# Reading a nanobody interface with a DUF1579 protein, mutation by mutation

The target, a DUF1579 domain-containing protein: MSDHTDAQLQALDRLVGTWRVTGGSEGTVTYRWLEGGHFLVQDVDLTQEGMRIKGMEVIGRERPFGADAPGADLRSWYYDSQGSTFAYVYELEGDTLTIWSGEKGSPAYYKGTFDAAGTSVTGAWVYPGGGGYDSAMTRVS

The starting nanobody: QLQLVESGGGLVQAGGSMRLSCAASRNILGFVKGWHRQAPGKQRELVAKIFFKSIDYADSVKGRFTISRDNTKNTVYLQMNSLKVEDTAVYYCAARDVMRDETYWGQGTQVTVSS

The predicted pose of the binder on its target:
Amino acid sequence: MSDHTDAQLQALDRLVGTWRVTGGSEGTVTYRWLEGGHFLVQDVDLTQEGMRIKGMEVIGRERPFGADAPGADLRSWYYDSQGSTFAYVYELEGDTLTIWSGEKGSPAYYKGTFDAAGTSVTGAWVYPGGGGYDSAMTRVS
Amino acid sequence: QLQLVESGGGLVQAGGSMRLSCAASRNILGFVKGWHRQAPGKQRELVAKIFFKSIDYADSVKGRFTISRDNTKNTVYLQMNSLKVEDTAVYYCAARDVMRDETYWGQGTQVTVSS
Repeated sequence: MSDHTDAQLQALDRLVGTWRVTGGSEGTVTYRWLEGGHFLVQDVDLTQEGMRIKGMEVIGRERPFGADAPGADLRSWYYDSQGSTFAYVYELEGDTLTIWSGEKGSPAYYKGTFDAAGTSVTGAWVYPGGGGYDSAMTRVS
Repeated sequence: QLQLVESGGGLVQAGGSMRLSCAASRNILGFVKGWHRQAPGKQRELVAKIFFKSIDYADSVKGRFTISRDNTKNTVYLQMNSLKVEDTAVYYCAARDVMRDETYWGQGTQVTVSS
């Protein structure tokens, strides 16, 4: 339970910091650990299709009241200034970051790869029926 | 449910210009927005689509038509210049929810180009 789950969560530490986002959306995202180390928090300040989007995302294991252990997935909940309420599942395997919309294995997902220095992630959103878009981020700090 | 309502169609002389508008009943940010058209006896065909920075046009309209959007107004536009008789068709607004792979259509607006 704890060592596999903890290792996957801890691997998200590679995201911590501030990144400039380019591609389909443009702007800045910042990742930080919430006190306690159980949740990674992403703050979003992007322009998407001419609309400024400010949002937050909380990434971690679900542990409902009374649960014996955290859930198996690295799940997230995203909320923004447009009223979005999105759910995702995160996987980081080696240098490959996958973000599934809704559930693991979803036909809608992001897949990106860290460069060797860990200073950029280059990838794309993929959707059912095609029509994805490129999305990359470059570390600012 | 998403509703799309086209406006701006009508009669125009060849060589003229016309601007179509499509009002969405709710936010369509992140949807693939587009225009299709259907001439009598023909299949509906893609005219133009826009998704983030990606814009695609049918070969027959490249250089003459411009798709644009204003997401603050939930509106999609088609500027049609240098119109030809063969552009005569019912024009449909389309919005595809990429997350659900569902496409929503308007009821259409008639564009008639007279010589």

The site combined strands and loops. On one side, the target's Glu49 formed salt bridges with binder Lys33 and Arg69, beside a hydrophobic patch made by target Met51 and Ile53. On the other, the target's stretch from Tyr127 to Tyr133 offered two aromatic rings and a glycine-rich loop to the binder's CDR2 and CDR3.

All structures and binding effects here were computed, and none was measured. Numbering is sequential along each chain, not an antibody scheme. Each step mutated the best binder so far, called the incumbent, and was compared with it.

## Step 1: L29I

Leu29, in CDR1, lay against target Glu49, Met51 and Ile53. Its isomer isoleucine was predicted to impair binding. The variant could not be placed reliably, but branching nearer the backbone may have fitted this patch less well.

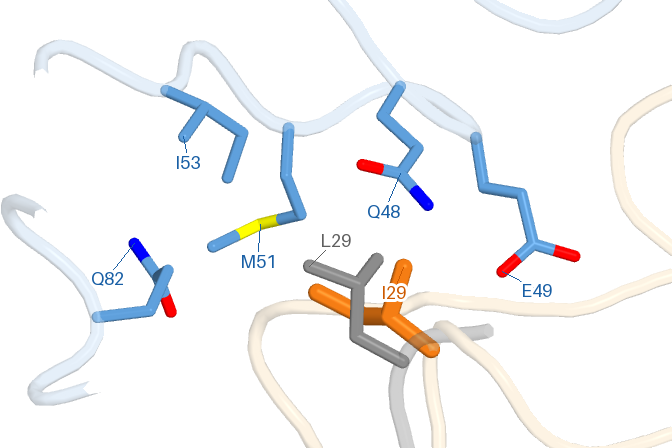
L29I laid onto the incumbent's pose, with the old side chain gray, the new one orange and target residues, including Glu49, Met51 and Ile53, blue. Here and below, any dashes link polar atoms that lie close in one sampled model; only those that persist from model to model count as bonds in the text.

## Step 2: F31Y

This mutation added a hydroxyl to CDR1's Phe31, which only grazed target Glu49. The variant scored below the incumbent. Its position on the target was uncertain, and so faint an original contact did not explain the loss.

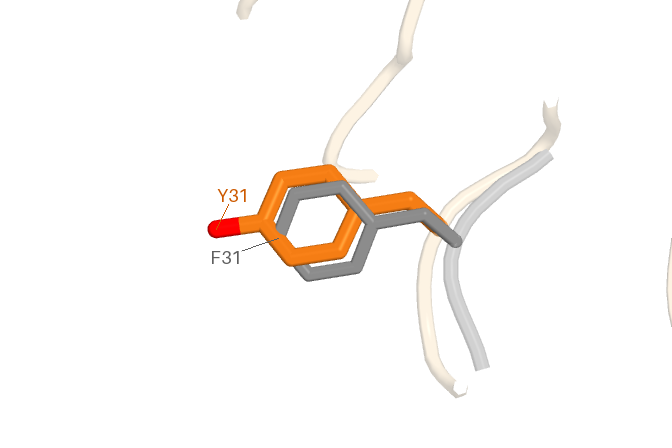
F31Y laid onto the incumbent's pose, with no target residue near enough to draw.

## Step 3: L29V and D101R

Valine shortened Leu29, the neighbor of target Glu49, Met51 and Ile53, while arginine reversed the charge of CDR3's Asp101, which rested against target Pro128. The result was a poorer predicted binder. No dependable arrangement emerged, and either shorter reach or altered charge could have been responsible.

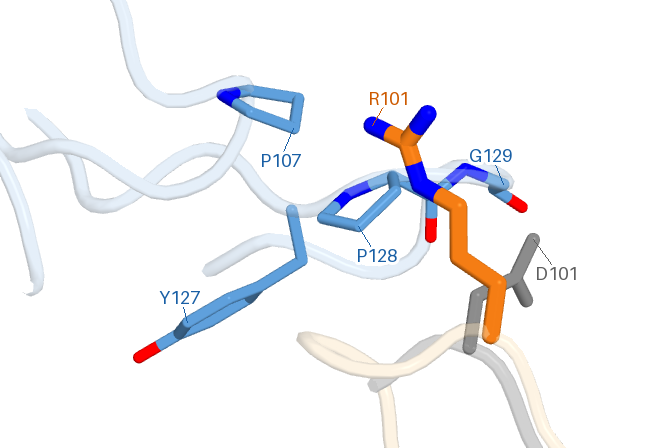
D101R overlaid on the incumbent's pose near target Pro107, Tyr127, Pro128 and Gly129.

## Step 4: F51E and V98T

Phe51, in CDR2, contacted target Tyr127, Gly132 and Tyr133, and Val98, in CDR3, shared that Tyr127. Substituting glutamate and threonine was predicted to destabilize the complex, so the starting design remained the incumbent. The new contacts were unclear, though both mutations brought polar groups to a surface that probably favored nonpolar ones.

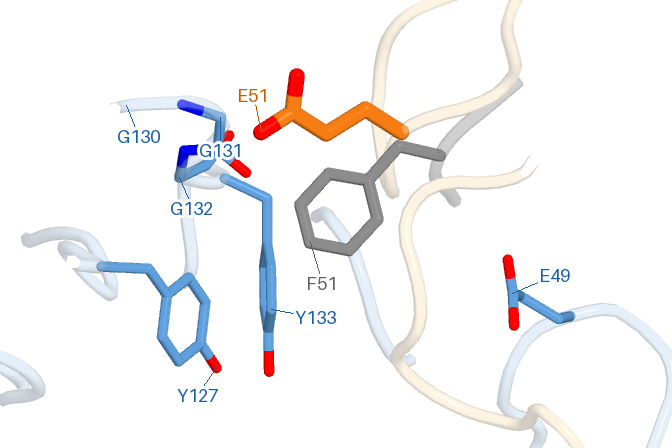
F51E overlaid on the incumbent's pose beside target Tyr127, Gly132 and Tyr133.

## Step 5: F52I

CDR2's Phe52 sat among target Gly24, Gln48, Glu49 and Tyr133, with its backbone hydrogen-bonded to Glu49. Isoleucine here was predicted to improve binding, and the variant became the incumbent. Ile52 kept all these contacts. A compact aliphatic group may have fitted more comfortably than a ring, although the contacts alone did not show why.

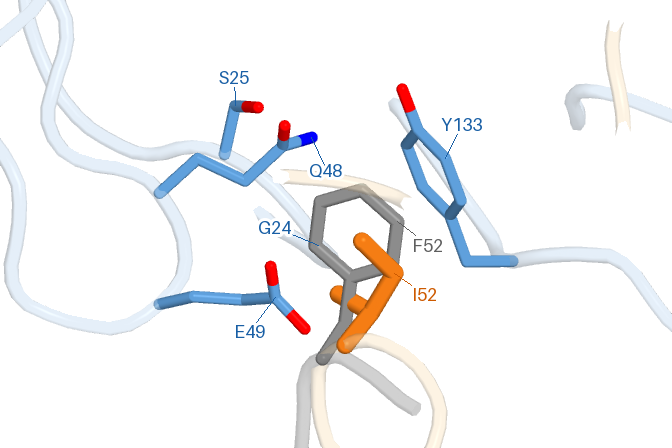
F52I among target Gly24, Gln48, Glu49 and Tyr133.

## Step 6: M99V

Met99, in CDR3, leaned on target Tyr127. With valine in its place, the design scored far below the incumbent. It had no trustworthy binding geometry; perhaps valine was too short to reach the tyrosine properly.

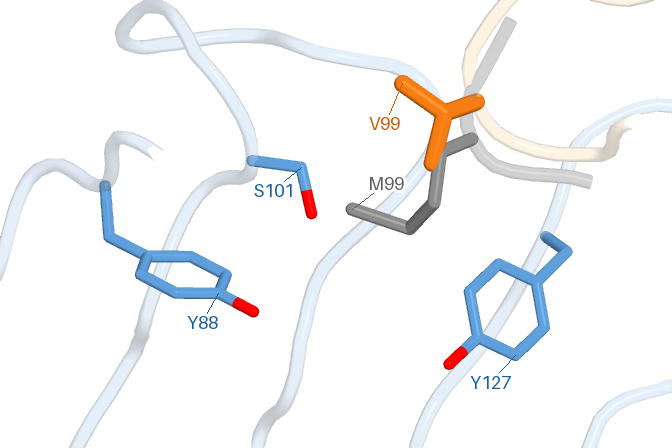
M99V superimposed on the incumbent's pose near target Tyr88, Ser101 and Tyr127.

## Step 7: F51E and V98T

This pair was now applied alongside Ile52. Binder Phe51 still met target Tyr127, Gly132 and Tyr133, and binder Val98 met the first of these. The mutations were expected to reduce affinity sharply. The pose was again unresolved. Burying a carboxylate is generally costly, but its effect could not be separated from the threonine's.

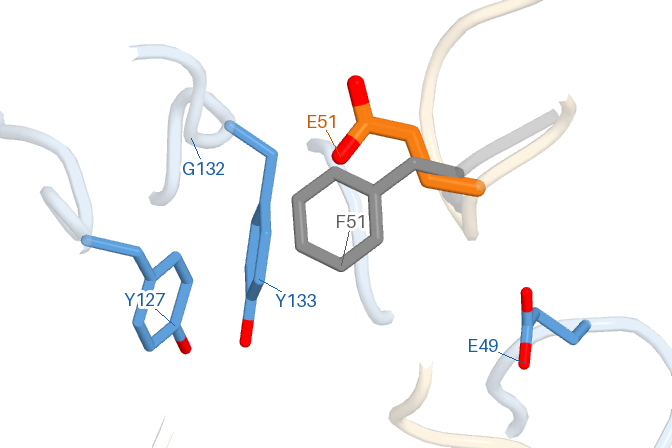
F51E superimposed on the Ile52 design's pose beside target Glu49, Tyr127, Gly132 and Tyr133.

## Step 8: N27Q and D101V

Glutamine lengthened CDR1's Asn27, which hydrogen-bonded to target Gln82, and valine removed the charge of binder Asp101, beside target Pro128. Together they made a much poorer predicted binder, with no reliable placement. A longer amide might have misaligned the hydrogen bond, though neither mutation was tested alone.

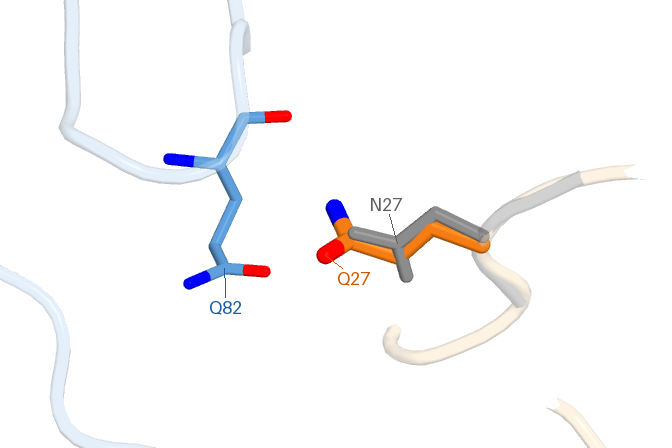
N27Q laid onto the incumbent's pose next to target Gln82.

## Step 9: L29Y

Binder Leu29 now touched target Gln82 as well as Glu49, Met51 and Ile53. Exchanging it for tyrosine was predicted to impair binding. The new contacts were too uncertain to interpret. With isoleucine also disfavored, the patch seemed to select for leucine's shape.

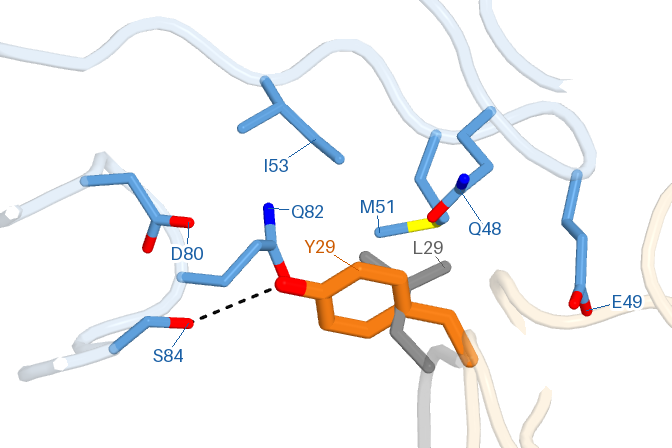
L29Y near target Glu49, Met51, Ile53 and Gln82.

## Step 10: V32E

Val32, in CDR1, had no persistent contact with the target. Glutamate there scored above the incumbent and was carried forward with Ile52. Glu32 found no steady partner on the target either, and the bond from the Ile52 backbone to target Glu49 disappeared. The contacts left this gain unexplained.

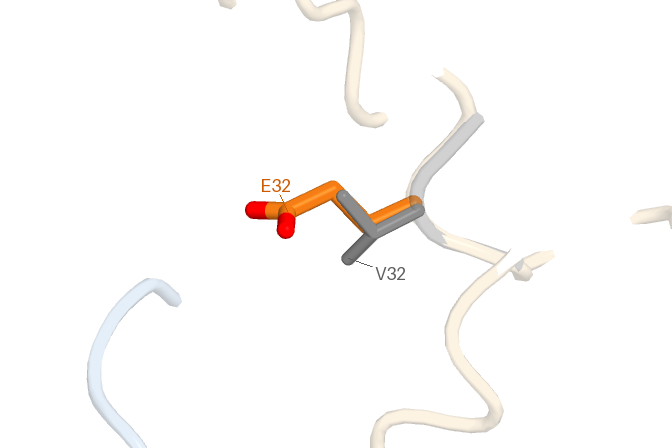
V32E, with no target residue close enough to show.

## Step 11: I52K

Lysine put a positive charge at binder position 52, where isoleucine nestled among target Gly24, Gln48, Glu49 and Tyr133. This was predicted to destabilize the complex greatly. Lys52 retained only Tyr133, although binder Asn71 gained a hydrogen bond to target Glu49. Despite that nearby acid, the position apparently needed nonpolar packing more than a complementary charge.

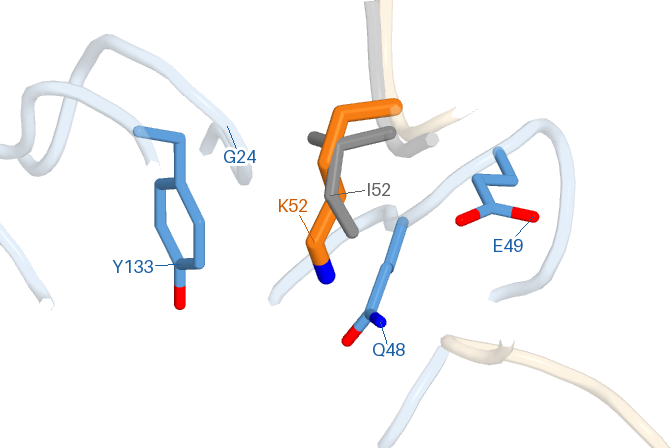
I52K with target Gly24, Gln48, Glu49 and Tyr133.

## Step 12: L29I and R96K

Binder Leu29 contacted target Glu49, Met51, Ile53 and Gln82, while CDR3's Arg96 hydrogen-bonded to the target backbone at Pro128 and Gly130. Changing them to isoleucine and lysine was expected to reduce affinity substantially.

Ile29 kept only target Met51 and Gln82, and Lys96 held no lasting contact, though binder Asn71 gained a hydrogen bond to target Glu49. Both losses may have mattered. Arginine's broad guanidinium can span backbone carbonyls more readily than lysine's single amine.

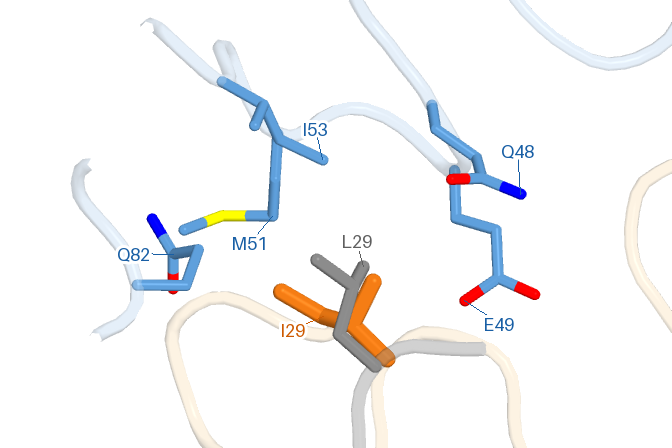
L29I beside target Glu49, Met51, Ile53 and Gln82.

## Step 13: I52V

Valine trimmed one carbon from binder Ile52, which met target Gly24, Gln48, Glu49 and Tyr133. Predicted binding was essentially unchanged, and the incumbent stayed. Val52 kept Gly24 and Tyr133, while binder Asn71 added a hydrogen bond to target Glu49. Nonpolar contact with those two residues may have been enough.

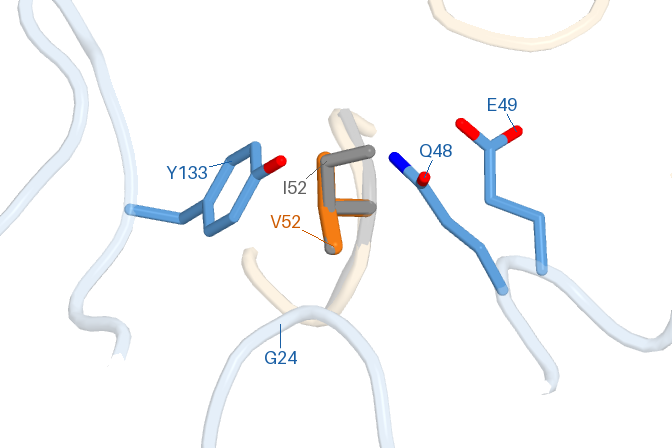
I52V amid target Gly24, Gln48, Glu49 and Tyr133.

## Step 14: F51M and V98L

Methionine replaced binder Phe51, which faced target Tyr127, Gly132 and Tyr133, and leucine replaced binder Val98, also against Tyr127. The pair scored far below the incumbent. No convincing pose was found. Both replacements were hydrophobic, which suggested that shape mattered at one or both positions.

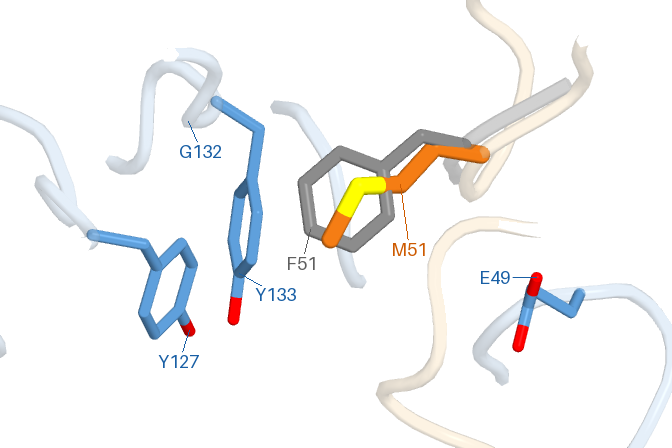
F51M overlaid on the incumbent's pose by target Tyr127, Gly132 and Tyr133.

## Step 15: G30Y

CDR1's Gly30 hydrogen-bonded through its backbone to target Glu49. Tyrosine there scored about level with the incumbent and was not kept.

Tyr30 instead hydrogen-bonded to target Asp80 and lay against target Phe86. Binder Leu29 shifted from target Glu49 to Gln48, and binder Phe51 from target Gly132 to Gly131. Binder Ile52 regained its backbone bond to target Glu49, while binder Met99 lost target Ala108. The gains and losses plausibly cancelled.

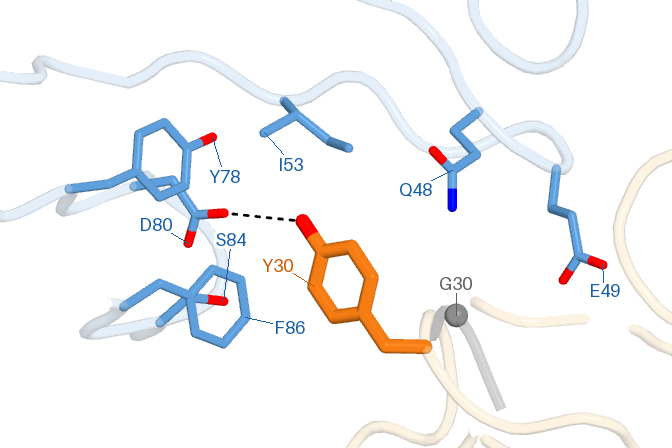
G30Y near target Glu49, Asp80 and Phe86.

## Step 16: M99R

Binder Met99, now against target Ala108 and Tyr127, became arginine. The mutation was predicted to impair binding severely. The geometry remained uncertain, but a long, charged side chain probably suited this largely nonpolar spot poorly.

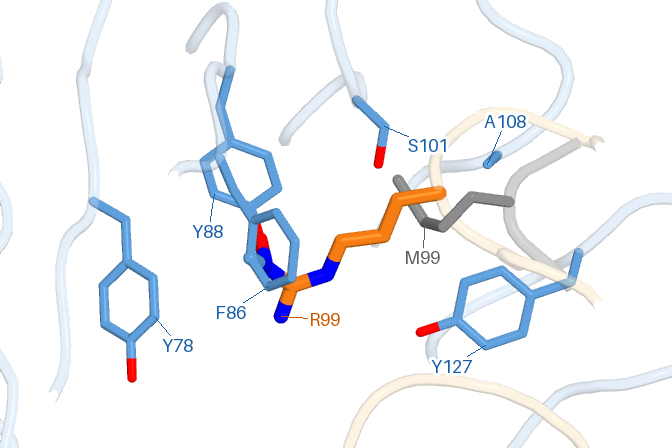
M99R near target Ser101, Ala108 and Tyr127.

## Step 17: F51Y and R96K

Tyrosine added a hydroxyl to binder Phe51, beside target Tyr127, Gly132 and Tyr133. Lysine replaced binder Arg96, which bonded to the backbone of target Pro128 and Gly130. This variant was a far poorer predicted binder and could not be positioned with confidence. Since it shared R96K with step 12, the hydroxyl could not be singled out.

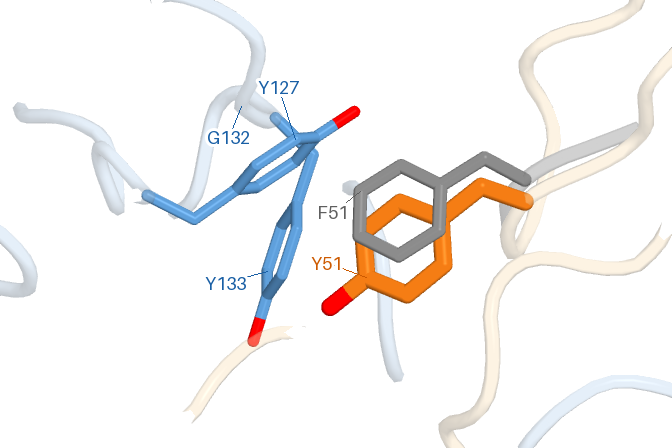
F51Y beside target Tyr127, Gly132 and Tyr133.

## Step 18: I28L and M99I

CDR1's Ile28, without a stable target contact, became leucine, and binder Met99, against target Ala108 and Tyr127, became isoleucine. The pair was predicted to stabilize the complex, and both were kept.

Leu28 just brushed target Glu49, while Ile99 held both earlier partners and added target Ser101. Binder Arg96 gained a hydrogen bond to the backbone of target Gly129, and binder Phe51 moved from target Gly132 to Gly131. Target Glu49 recovered its bond to the Ile52 backbone but lost binder Leu29 and Gly30. Isoleucine may have offered reach that valine lacked at position 99, but neither mutation was isolated.

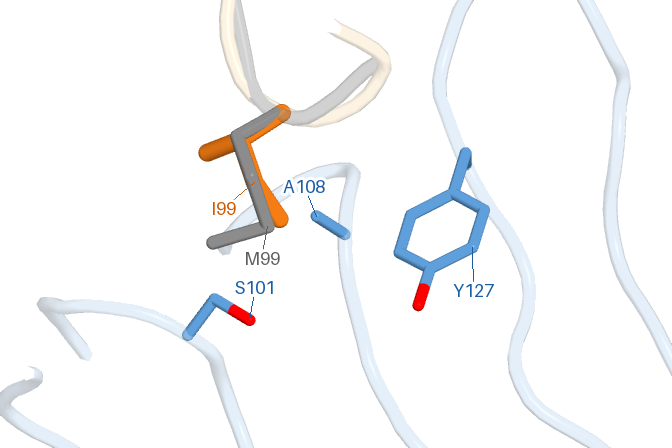
M99I with target Ser101, Ala108 and Tyr127.

## The best design and what the target wants

The best design carried I28L, V32E, F52I and M99I. It scored far above the start, with moderate confidence in its predicted interface.

Its sequence: QLQLVESGGGLVQAGGSMRLSCAASRNLLGFEKGWHRQAPGKQRELVAKIFIKSIDYADSVKGRFTISRDNTKNTVYLQMNSLKVEDTAVYYCAARDVIRDETYWGQGTQVTVSS

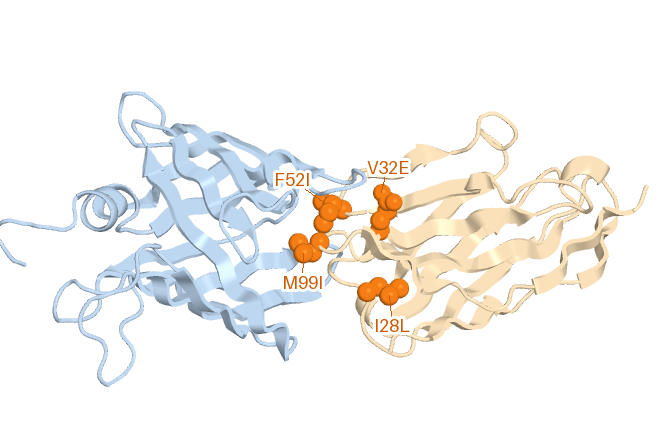
The final complex, with the target pale blue, the binder pale orange and side chains that differ from the start as orange spheres.

The predictions favored closely fitted nonpolar side chains on the binder: leucine at 29 against target Met51 and Ile53, and isoleucine or valine at 52 against target Gly24 and Tyr133. Around target Tyr127 they favored binder Phe51, Val98 and Ile99, although those choices rested on paired mutations.

Polar contacts completed the modelled interface. Binder Arg96 bonded to the target backbone from Pro128 to Gly130, and binder Asn27 to target Gln82. Binder Lys33, Arg69 and Asn71 held target Glu49, and binder Lys53 paired with target Glu26, though these four binder positions were never varied.

The predictions argued against positive charge at binder positions 52 and 99, valine at 99, tyrosine at 31, and making 51 and 98 polar together. Even conservative swaps deserve caution, since every variant that altered binder Leu29, Phe51 or Arg96 was a poorer predicted binder.